The target is the regulatory protein RecX from Actinomycetota, possibly a single domain of it.

Target sequence: MLTHLKARGVEDQVANATIFRLQEAGLVNDLEFAKAWTESRHNHKKISKRVIATELRQKGVEQEQILEALETIDDGAEYQSAFSLAMKKYATMSRLESDVQIRRIQSLLQRKGFAFPVITQVIRDLGIGTEFND

Starting nanobody (both chains are numbered sequentially): QVQLVESGGALVQPGGSLRLSCAASGFTISDKLLRWYRQAPGKEREWVAGMSTTRGTISYEDSVKGRFTISRDDARNTVYLQMNSLKPEDTAVYYCNVPRGREYWGQGTQVTVSS

A model of the two together, with the target as the first chain:
Amino acid sequence: MLTHLKARGVEDQVANATIFRLQEAGLVNDLEFAKAWTESRHNHKKISKRVIATELRQKGVEQEQILEALETIDDGAEYQSAFSLAMKKYATMSRLESDVQIRRIQSLLQRKGFAFPVITQVIRDLGIGTEFND
Amino acid sequence: QVQLVESGGALVQPGGSLRLSCAASGFTISDKLLRWYRQAPGKEREWVAGMSTTRGTISYEDSVKGRFTISRDDARNTVYLQMNSLKPEDTAVYYCNVPRGREYWGQGTQVTVSS
């Protein structure tokens, strides 16, 4: 059922609401809900594992099931999501000074819940403020 | 003198493939952030793909993910964009870009996807 909804190209907001309604109606168990929620939030909104865990706790999912759902996002995939968000943001700011670019990227990644070491590494990996020398 | 020269653009039918090249001169790409952009008529230039200084970190704009592949050849100082499953909406001038203090853009290469 959940896979079928995603295969139909349902928009993220509609898919999230549908997943939640199915869980409320007892049509999916908590683990199935947690996995579907995790995939939707991370793949489409690039939300960090930490924020997803908080969302699942607020929806009443027990910690063991939260941890199992989050295993679908390995550390490389979480870094890739942070990098993709930052790259997209950076591409819109070519006229801004490096300090402003860095601060706006930091703010974006912090709002998505990424940890400071990840944010620092992403900024380094983008090379913001580095100029060519001959 | 720093230069970026794009090539490989052509007219192709929907579903076709193209490989774009971007030759860099005057600097070495091996330690640079490498990006592809495109600009369709009447639209702002949009980012398409990027590759960090480490080869493990690549990102794509959502509409091209799974169809386009960015790569590089450090020995030839060249960046590539392999474009598969092309759609009419991919019609644009494609530019490669390497960030430095000022924006450096080539002349671009025209990709047209039409029946």

All structures and binding effects described here are computed predictions, not measurements.

## Mutant 1: positions 52 and 56

Changing serine 52 to asparagine and glycine 56 to arginine, both in CDR2, is expected to reduce affinity sharply. In the starting nanobody, Ser52 lies against RecX Phe83 and hydrogen-bonds to RecX Asp125, while Gly56 has no stable contact. The mutant cannot be placed reliably on the target. Either larger side chain could crowd the loop, and neither is kept.

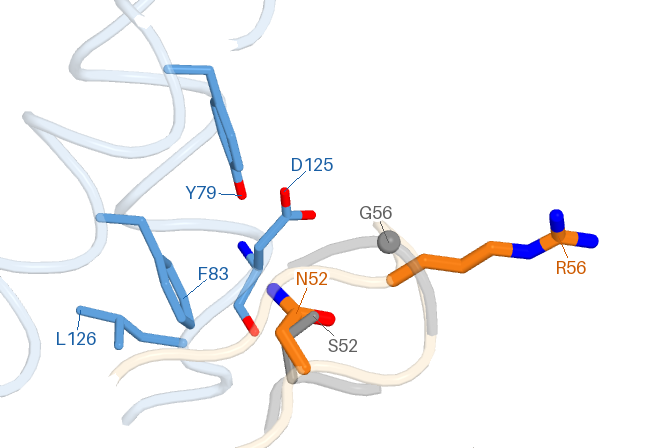
Serine 52 to asparagine and glycine 56 to arginine near RecX Tyr79, Phe83, Asp125 and Leu126, with old side chains gray, new ones orange and target residues blue. Only one of the repeated predictions is pictured each time, with dashes for its possible hydrogen bonds; the discussion ignores those that don't recur across predictions.

## Mutant 2: positions 52 and 100

With serine 52 to arginine and arginine 100 to methionine, the mutant scores below the starting nanobody. Its binding mode is uncertain. Arginine could in principle pair with RecX Asp125, but may be too long for the space serine occupies. In CDR3, methionine replaces a side chain that rests on RecX Phe132. The starting sequence remains the working design.

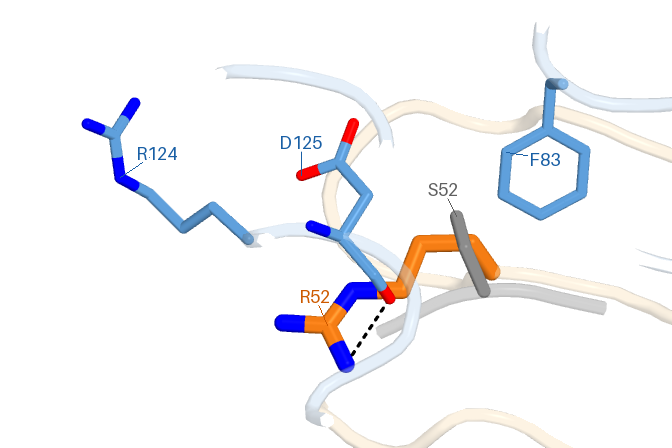
Serine 52 to arginine beside RecX Phe83, Arg124 and Asp125.

## Mutant 3: positions 31, 57 and 99

Aspartate 31 to glycine, threonine 57 to tryptophan and proline 99 to valine are together expected to enhance affinity. In CDR2, Thr57 touches RecX Phe83 and hydrogen-bonds to RecX Asp125. Trp57 gives up that bond but spreads across target Tyr79, Gln80 and Phe83, a partly aromatic helical surface that suits a broad ring. Gly31 in CDR1 grazes target Phe132, and Val99 in CDR3 keeps only proline's light contact with target Tyr90.

Elsewhere, nanobody Lys32 and Arg55 form salt bridges with RecX Asp134 and Asp125, respectively, and Ser52 bonds to the backbone of the latter. Nanobody Phe27 loses its packing against RecX Phe132. Tryptophan is a plausible contributor, although its effect is not isolated. All three mutations enter the working design.

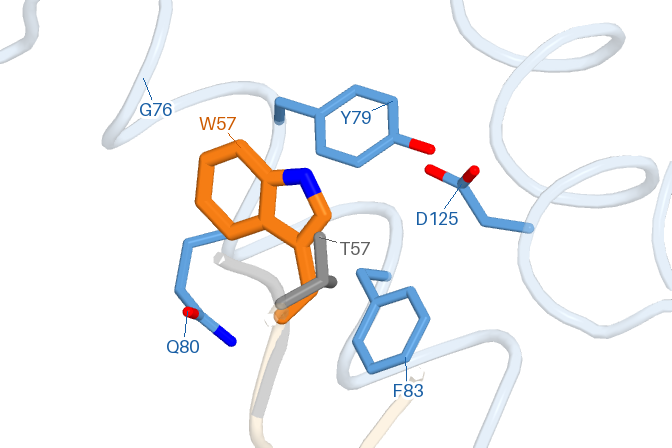
Threonine 57 to tryptophan with RecX Gly76, Tyr79, Gln80, Phe83 and Asp125.

## Mutant 4: positions 33 and 59

Leucine 33 to isoleucine and serine 59 to threonine give a mutant that scores far below the working design. Leu33 in CDR1 sits against RecX Met87, Tyr90 and Leu126. Ser59 in CDR2 fits against RecX Phe83, Ser84 and Met87, hydrogen-bonding to Ser84. Both changes are conservative, yet no dependable complex emerges. Threonine's extra methyl group may not fit so close to the helix, though isoleucine could also be responsible. Both are dropped.

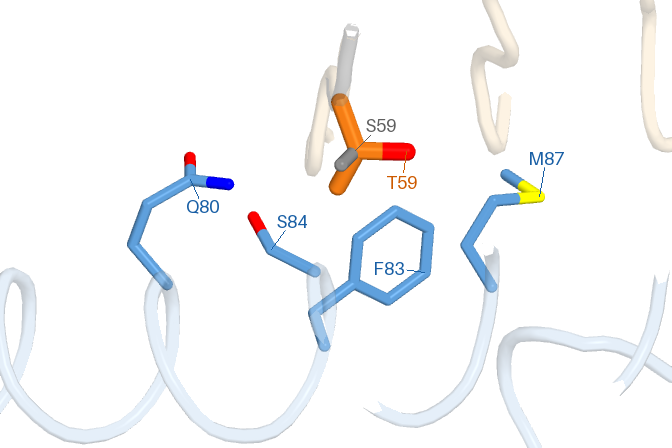
Serine 59 to threonine, laid onto the earlier design's pose, with RecX Gln80, Phe83, Ser84 and Met87.

## Mutant 5: positions 28 and 30

The modelled interface improves with threonine 28 to isoleucine and serine 30 to arginine, both in CDR1. The local contacts do not explain why: Ile28 only brushes RecX Asp134, as threonine does, and Arg30 loses serine's faint contact with RecX Phe132. The gains appear in CDR2, where Thr53 now hydrogen-bonds to the backbone of target Asp125, including through its own main chain. Nanobody Ser52 trades its bond to that backbone for packing against the same residue. Both mutations are carried forward.

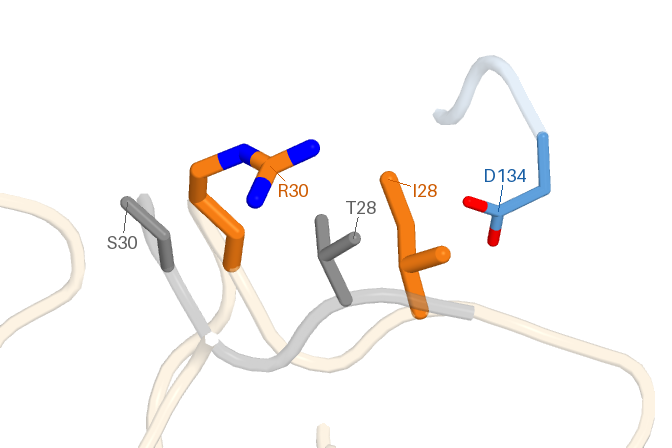
Threonine 28 to isoleucine and serine 30 to arginine, shown with RecX Asp134.

## Mutant 6: positions 33 and 58

Combining leucine 33 to valine with isoleucine 58 to threonine is expected to reduce affinity substantially. Val33 keeps RecX Met87 and Leu126 but exchanges Tyr90 for Phe83 and Asp125. In CDR2, Thr58 loses the backbone hydrogen bond that Ile58 makes to RecX Gln80.

Nanobody Val2, Phe27 and Val98 settle against target Phe132. However, the salt bridge from nanobody Lys32 disappears, as do the bond from framework Tyr37 to the backbone of RecX Ala91 and the packing of Ser52 against RecX Asp125. These scattered changes suggest that the whole nanobody shifts. The working design is unchanged.

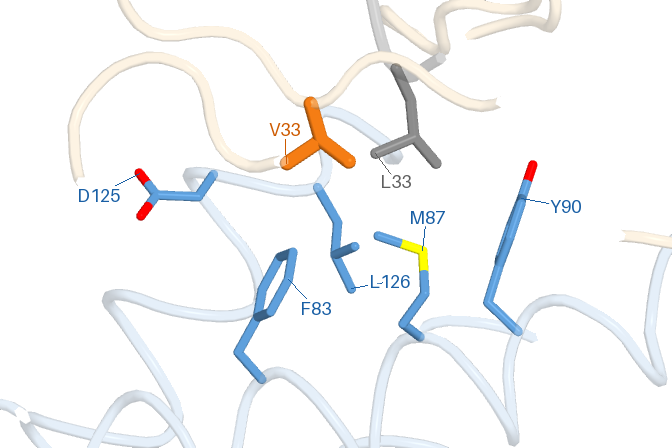
Leucine 33 to valine among RecX Phe83, Met87, Tyr90, Asp125 and Leu126.

## Mutant 7: positions 35 and 100

Arginine 35 to tyrosine and arginine 100 to serine make the modelled interface deteriorate markedly. Arg35 in CDR1 lies against RecX Met87, while Arg100 reaches the target loop carrying Thr130 and Phe132 and hydrogen-bonds to Thr130. The mutant has no well-defined position. A rigid ring may fit poorly where the flexible Arg35 lies, and serine is probably too short to reach the loop. Both arginines stay.

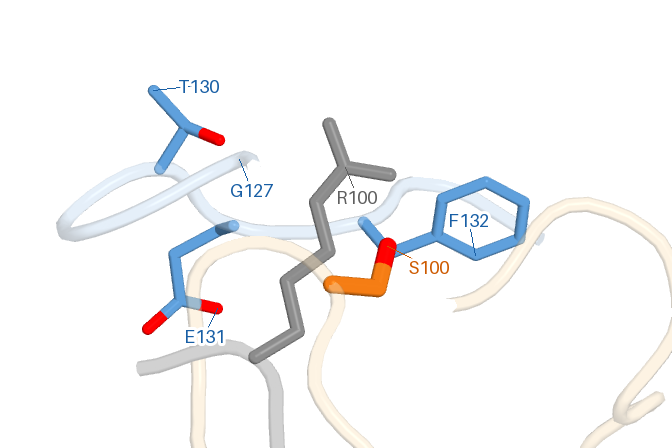
Arginine 100 to serine beside RecX Gly127, Thr130, Glu131 and Phe132.

## Mutant 8: positions 33 and 55

Leucine 33 to valine, now paired with arginine 55 to glycine, scores above the working design. Val33 retains the hydrophobic contacts with RecX Met87 and Leu126 but no longer reaches Tyr90. Gly55 in CDR2 gives up arginine's contact with RecX Gln121 and its salt bridge with Asp125. New packing appears between nanobody Ile28 and target Asp134, nanobody Arg35 and target Ala91, and nanobody Thr53 and target Leu126.

The smaller residues may let their neighbours settle closer. Because Val33 also occurs in mutant 6, the loss there probably reflects Thr58 or the particular combination. Both mutations join the working design.

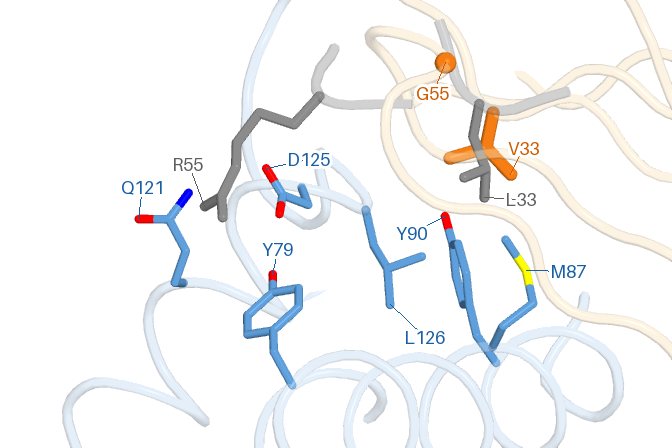
Leucine 33 to valine and arginine 55 to glycine with RecX Tyr79, Met87, Tyr90, Gln121, Asp125 and Leu126.

## Mutant 9: positions 99 and 100

A large reduction in affinity is expected from valine 99 to isoleucine with arginine 100 to serine. Ile99 rests against RecX Tyr90 just as valine does. Ser100, however, makes no lasting contact, whereas arginine lies along RecX Gly127 and Phe132 and bonds to Thr130. Nanobody Arg35 and Tyr37 also lose their packing against target Ala91, and Thr53 against target Leu126. Releasing the target loop seems the likelier cause, and neither mutation is retained.

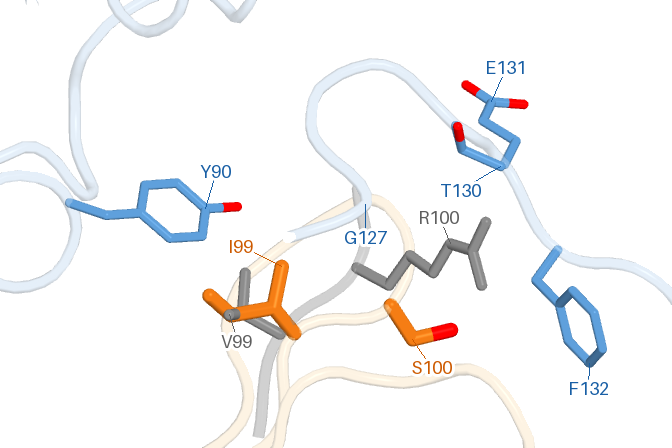
Valine 99 to isoleucine and arginine 100 to serine with RecX Tyr90, Gly127, Thr130, Glu131 and Phe132.

## Mutant 10: positions 27, 53 and 58

With phenylalanine 27 to asparagine, threonine 53 to arginine and isoleucine 58 to tyrosine, the modelled interface deteriorates greatly. Asn27 in CDR1 loses a marginal contact with RecX Asp134. Arg53 extends over RecX Asp125, Leu126 and Gly127 and keeps the main-chain bond to Asp125, but lacks threonine's additional bond to that backbone. Tyr58 preserves the backbone bond to RecX Gln80.

Nanobody Glu103 gains packing against target Ser94, while Ile28, Ser52 and Ser59 lose theirs against target Asp134, Asp125 and Phe83, respectively. The bulkier residues may unseat CDR2. None of the mutations is kept.

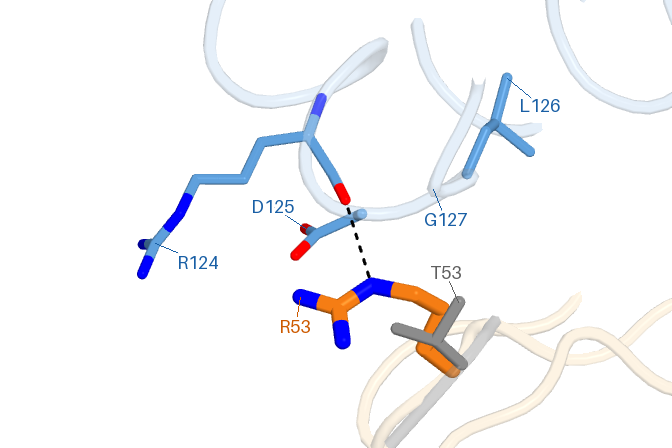
Threonine 53 to arginine beside RecX Arg124, Asp125, Leu126 and Gly127.

## Mutant 11: positions 35 and 59

The mutant carrying arginine 35 to alanine and serine 59 to aspartate scores well below the working design, by a wide margin. No reliable binding geometry is found. Alanine removes most of a side chain that lies against RecX Met87 and Ala91. Aspartate puts a charge beside RecX Phe83 and Met87, where burial is probably costlier than for serine's neutral hydroxyl. Both mutations are discarded.

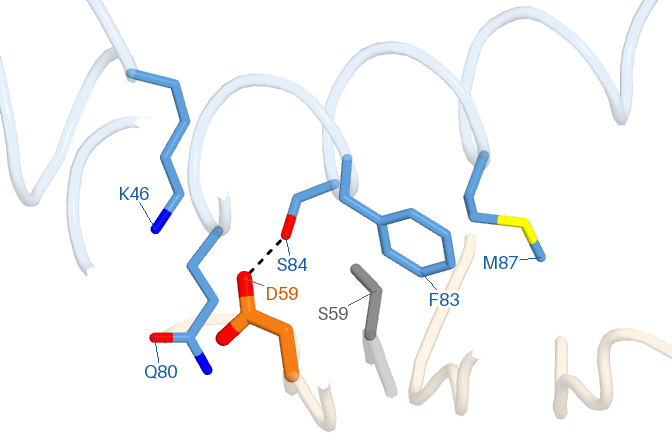
Serine 59 to aspartate with RecX Lys46, Gln80, Phe83, Ser84 and Met87.

## Mutant 12: positions 27, 57 and 100

Phenylalanine 27 to asparagine, tryptophan 57 to glutamate and arginine 100 to glutamine are expected to reduce affinity strongly. Glu57 still touches RecX Tyr79 and Phe83 but loses Gln80, and offers those rings a carboxylate in place of an aromatic face. Gln100 keeps the hydrogen bond to RecX Thr130 without covering Gly127 or Phe132.

Asn27 again has no stable contact. Nanobody Ile28 and Lys32 release target Asp134, and Thr53 leaves target Leu126, although Glu103 gains packing against target Ser94. Keeping the bond at position 100 appears insufficient when so much else is lost. The working design stands.

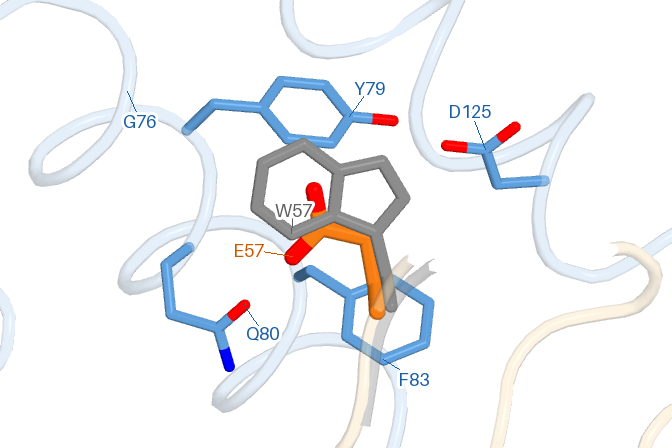
Tryptophan 57 to glutamate with RecX Gly76, Tyr79, Gln80, Phe83 and Asp125.

## Mutant 13: positions 33 and 100

After valine 33 to aspartate and arginine 100 to serine, the modelled interface deteriorates severely. The nanobody's placement becomes uncertain. Aspartate would bring a charge against the nonpolar RecX Met87 and Leu126, and serine again removes the long side chain that reaches the target loop. Either could account for the result, and neither is adopted.

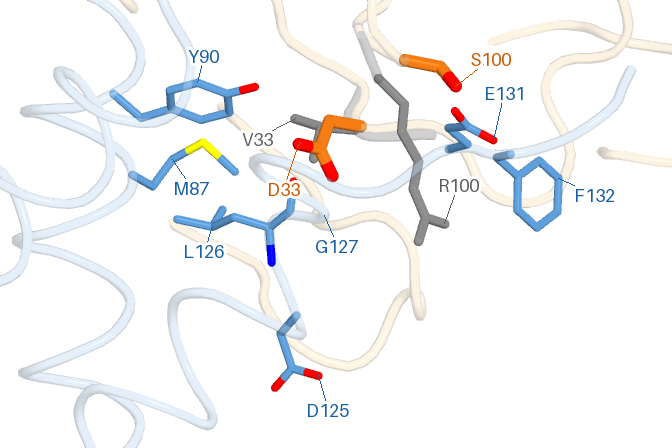
Valine 33 to aspartate and arginine 100 to serine, laid onto the earlier design's pose, with RecX Met87, Tyr90, Leu126, Gly127 and Phe132.

## Mutant 14: positions 100 and 103

Arginine 100 to threonine with glutamate 103 to glutamine, both in CDR3, scores far below the working design. The prediction yields no trustworthy pose. Glu103 hydrogen-bonds to RecX Ser94, which glutamine could in principle also do. Threonine cannot match arginine's reach toward RecX Thr130 and Phe132, making it the more plausible cause. Both mutations are set aside.

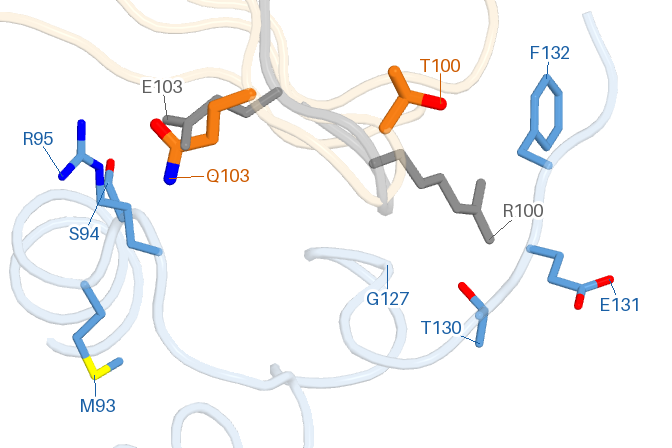
Arginine 100 to threonine and glutamate 103 to glutamine, laid onto the earlier design's pose, with RecX Ser94, Arg95, Gly127, Thr130 and Phe132.

## Mutant 15: positions 32, 50 and 104

Lysine 32 to tyrosine, glycine 50 to serine and tyrosine 104 to phenylalanine are expected to reduce affinity greatly. The complex is not modelled with confidence. Tyr32 cannot form lysine's salt bridge with RecX Asp134. Ser50 adds a side chain in CDR2 where glycine just skims RecX Met87, and Phe104 alters a CDR3 residue that only grazes RecX Asp134. Lost charge pairing or crowding could be responsible. The mutations are not carried forward.

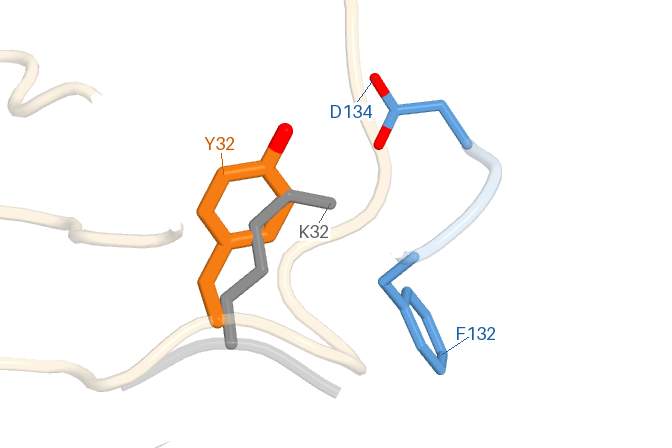
Lysine 32 to tyrosine, laid onto the earlier design's pose, with RecX Phe132 and Asp134.

## The final design and what RecX favors

The best design overall is mutant 8, which carries Ile28, Arg30, Gly31, Val33, Gly55, Trp57 and Val99. It scores far above the starting nanobody, and its interface is predicted with confidence.

Final sequence: QVQLVESGGALVQPGGSLRLSCAASGFIIRGKVLRWYRQAPGKEREWVAGMSTTGGWISYEDSVKGRFTISRDDARNTVYLQMNSLKPEDTAVYYCNVVRGREYWGQGTQVTVSS

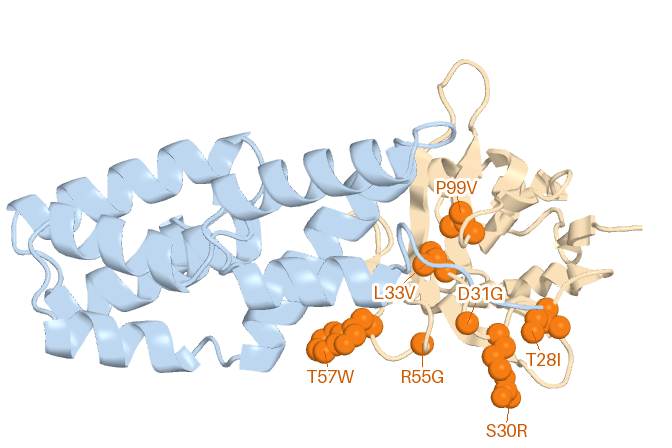
The whole final complex, with RecX pale blue, the nanobody pale orange and side chains that differ from the start as orange spheres.

Because every mutant combines changes, the preferences at single positions are inferences. On the target's helices, the predictions favor a broad aromatic residue at nanobody position 57 over RecX Tyr79 and Phe83, and a compact hydrophobic one at 33 against RecX Met87 and Leu126. Nanobody Arg35, with framework Tyr37 and Trp47, covers the surface around RecX Met87 and Ala91, while Val99 meets RecX Tyr90. Small hydroxyl-bearing residues suit nanobody positions 52, 53 and 59, close to RecX Asp125 and Ser84, and isoleucine at 58 supports a backbone bond to RecX Gln80.

On the target's loops, the predictions favor long charged side chains: nanobody Lys32 for RecX Asp134, Arg100 for RecX Gly127, Thr130 and Phe132, and Glu103 for RecX Ser94. The salt bridge from position 55 appears dispensable. The changes to avoid, on these predictions, are acidic residues at nanobody positions 33, 57 and 59, added bulk at 52, 53 and 59, and replacement of Arg35 or Arg100.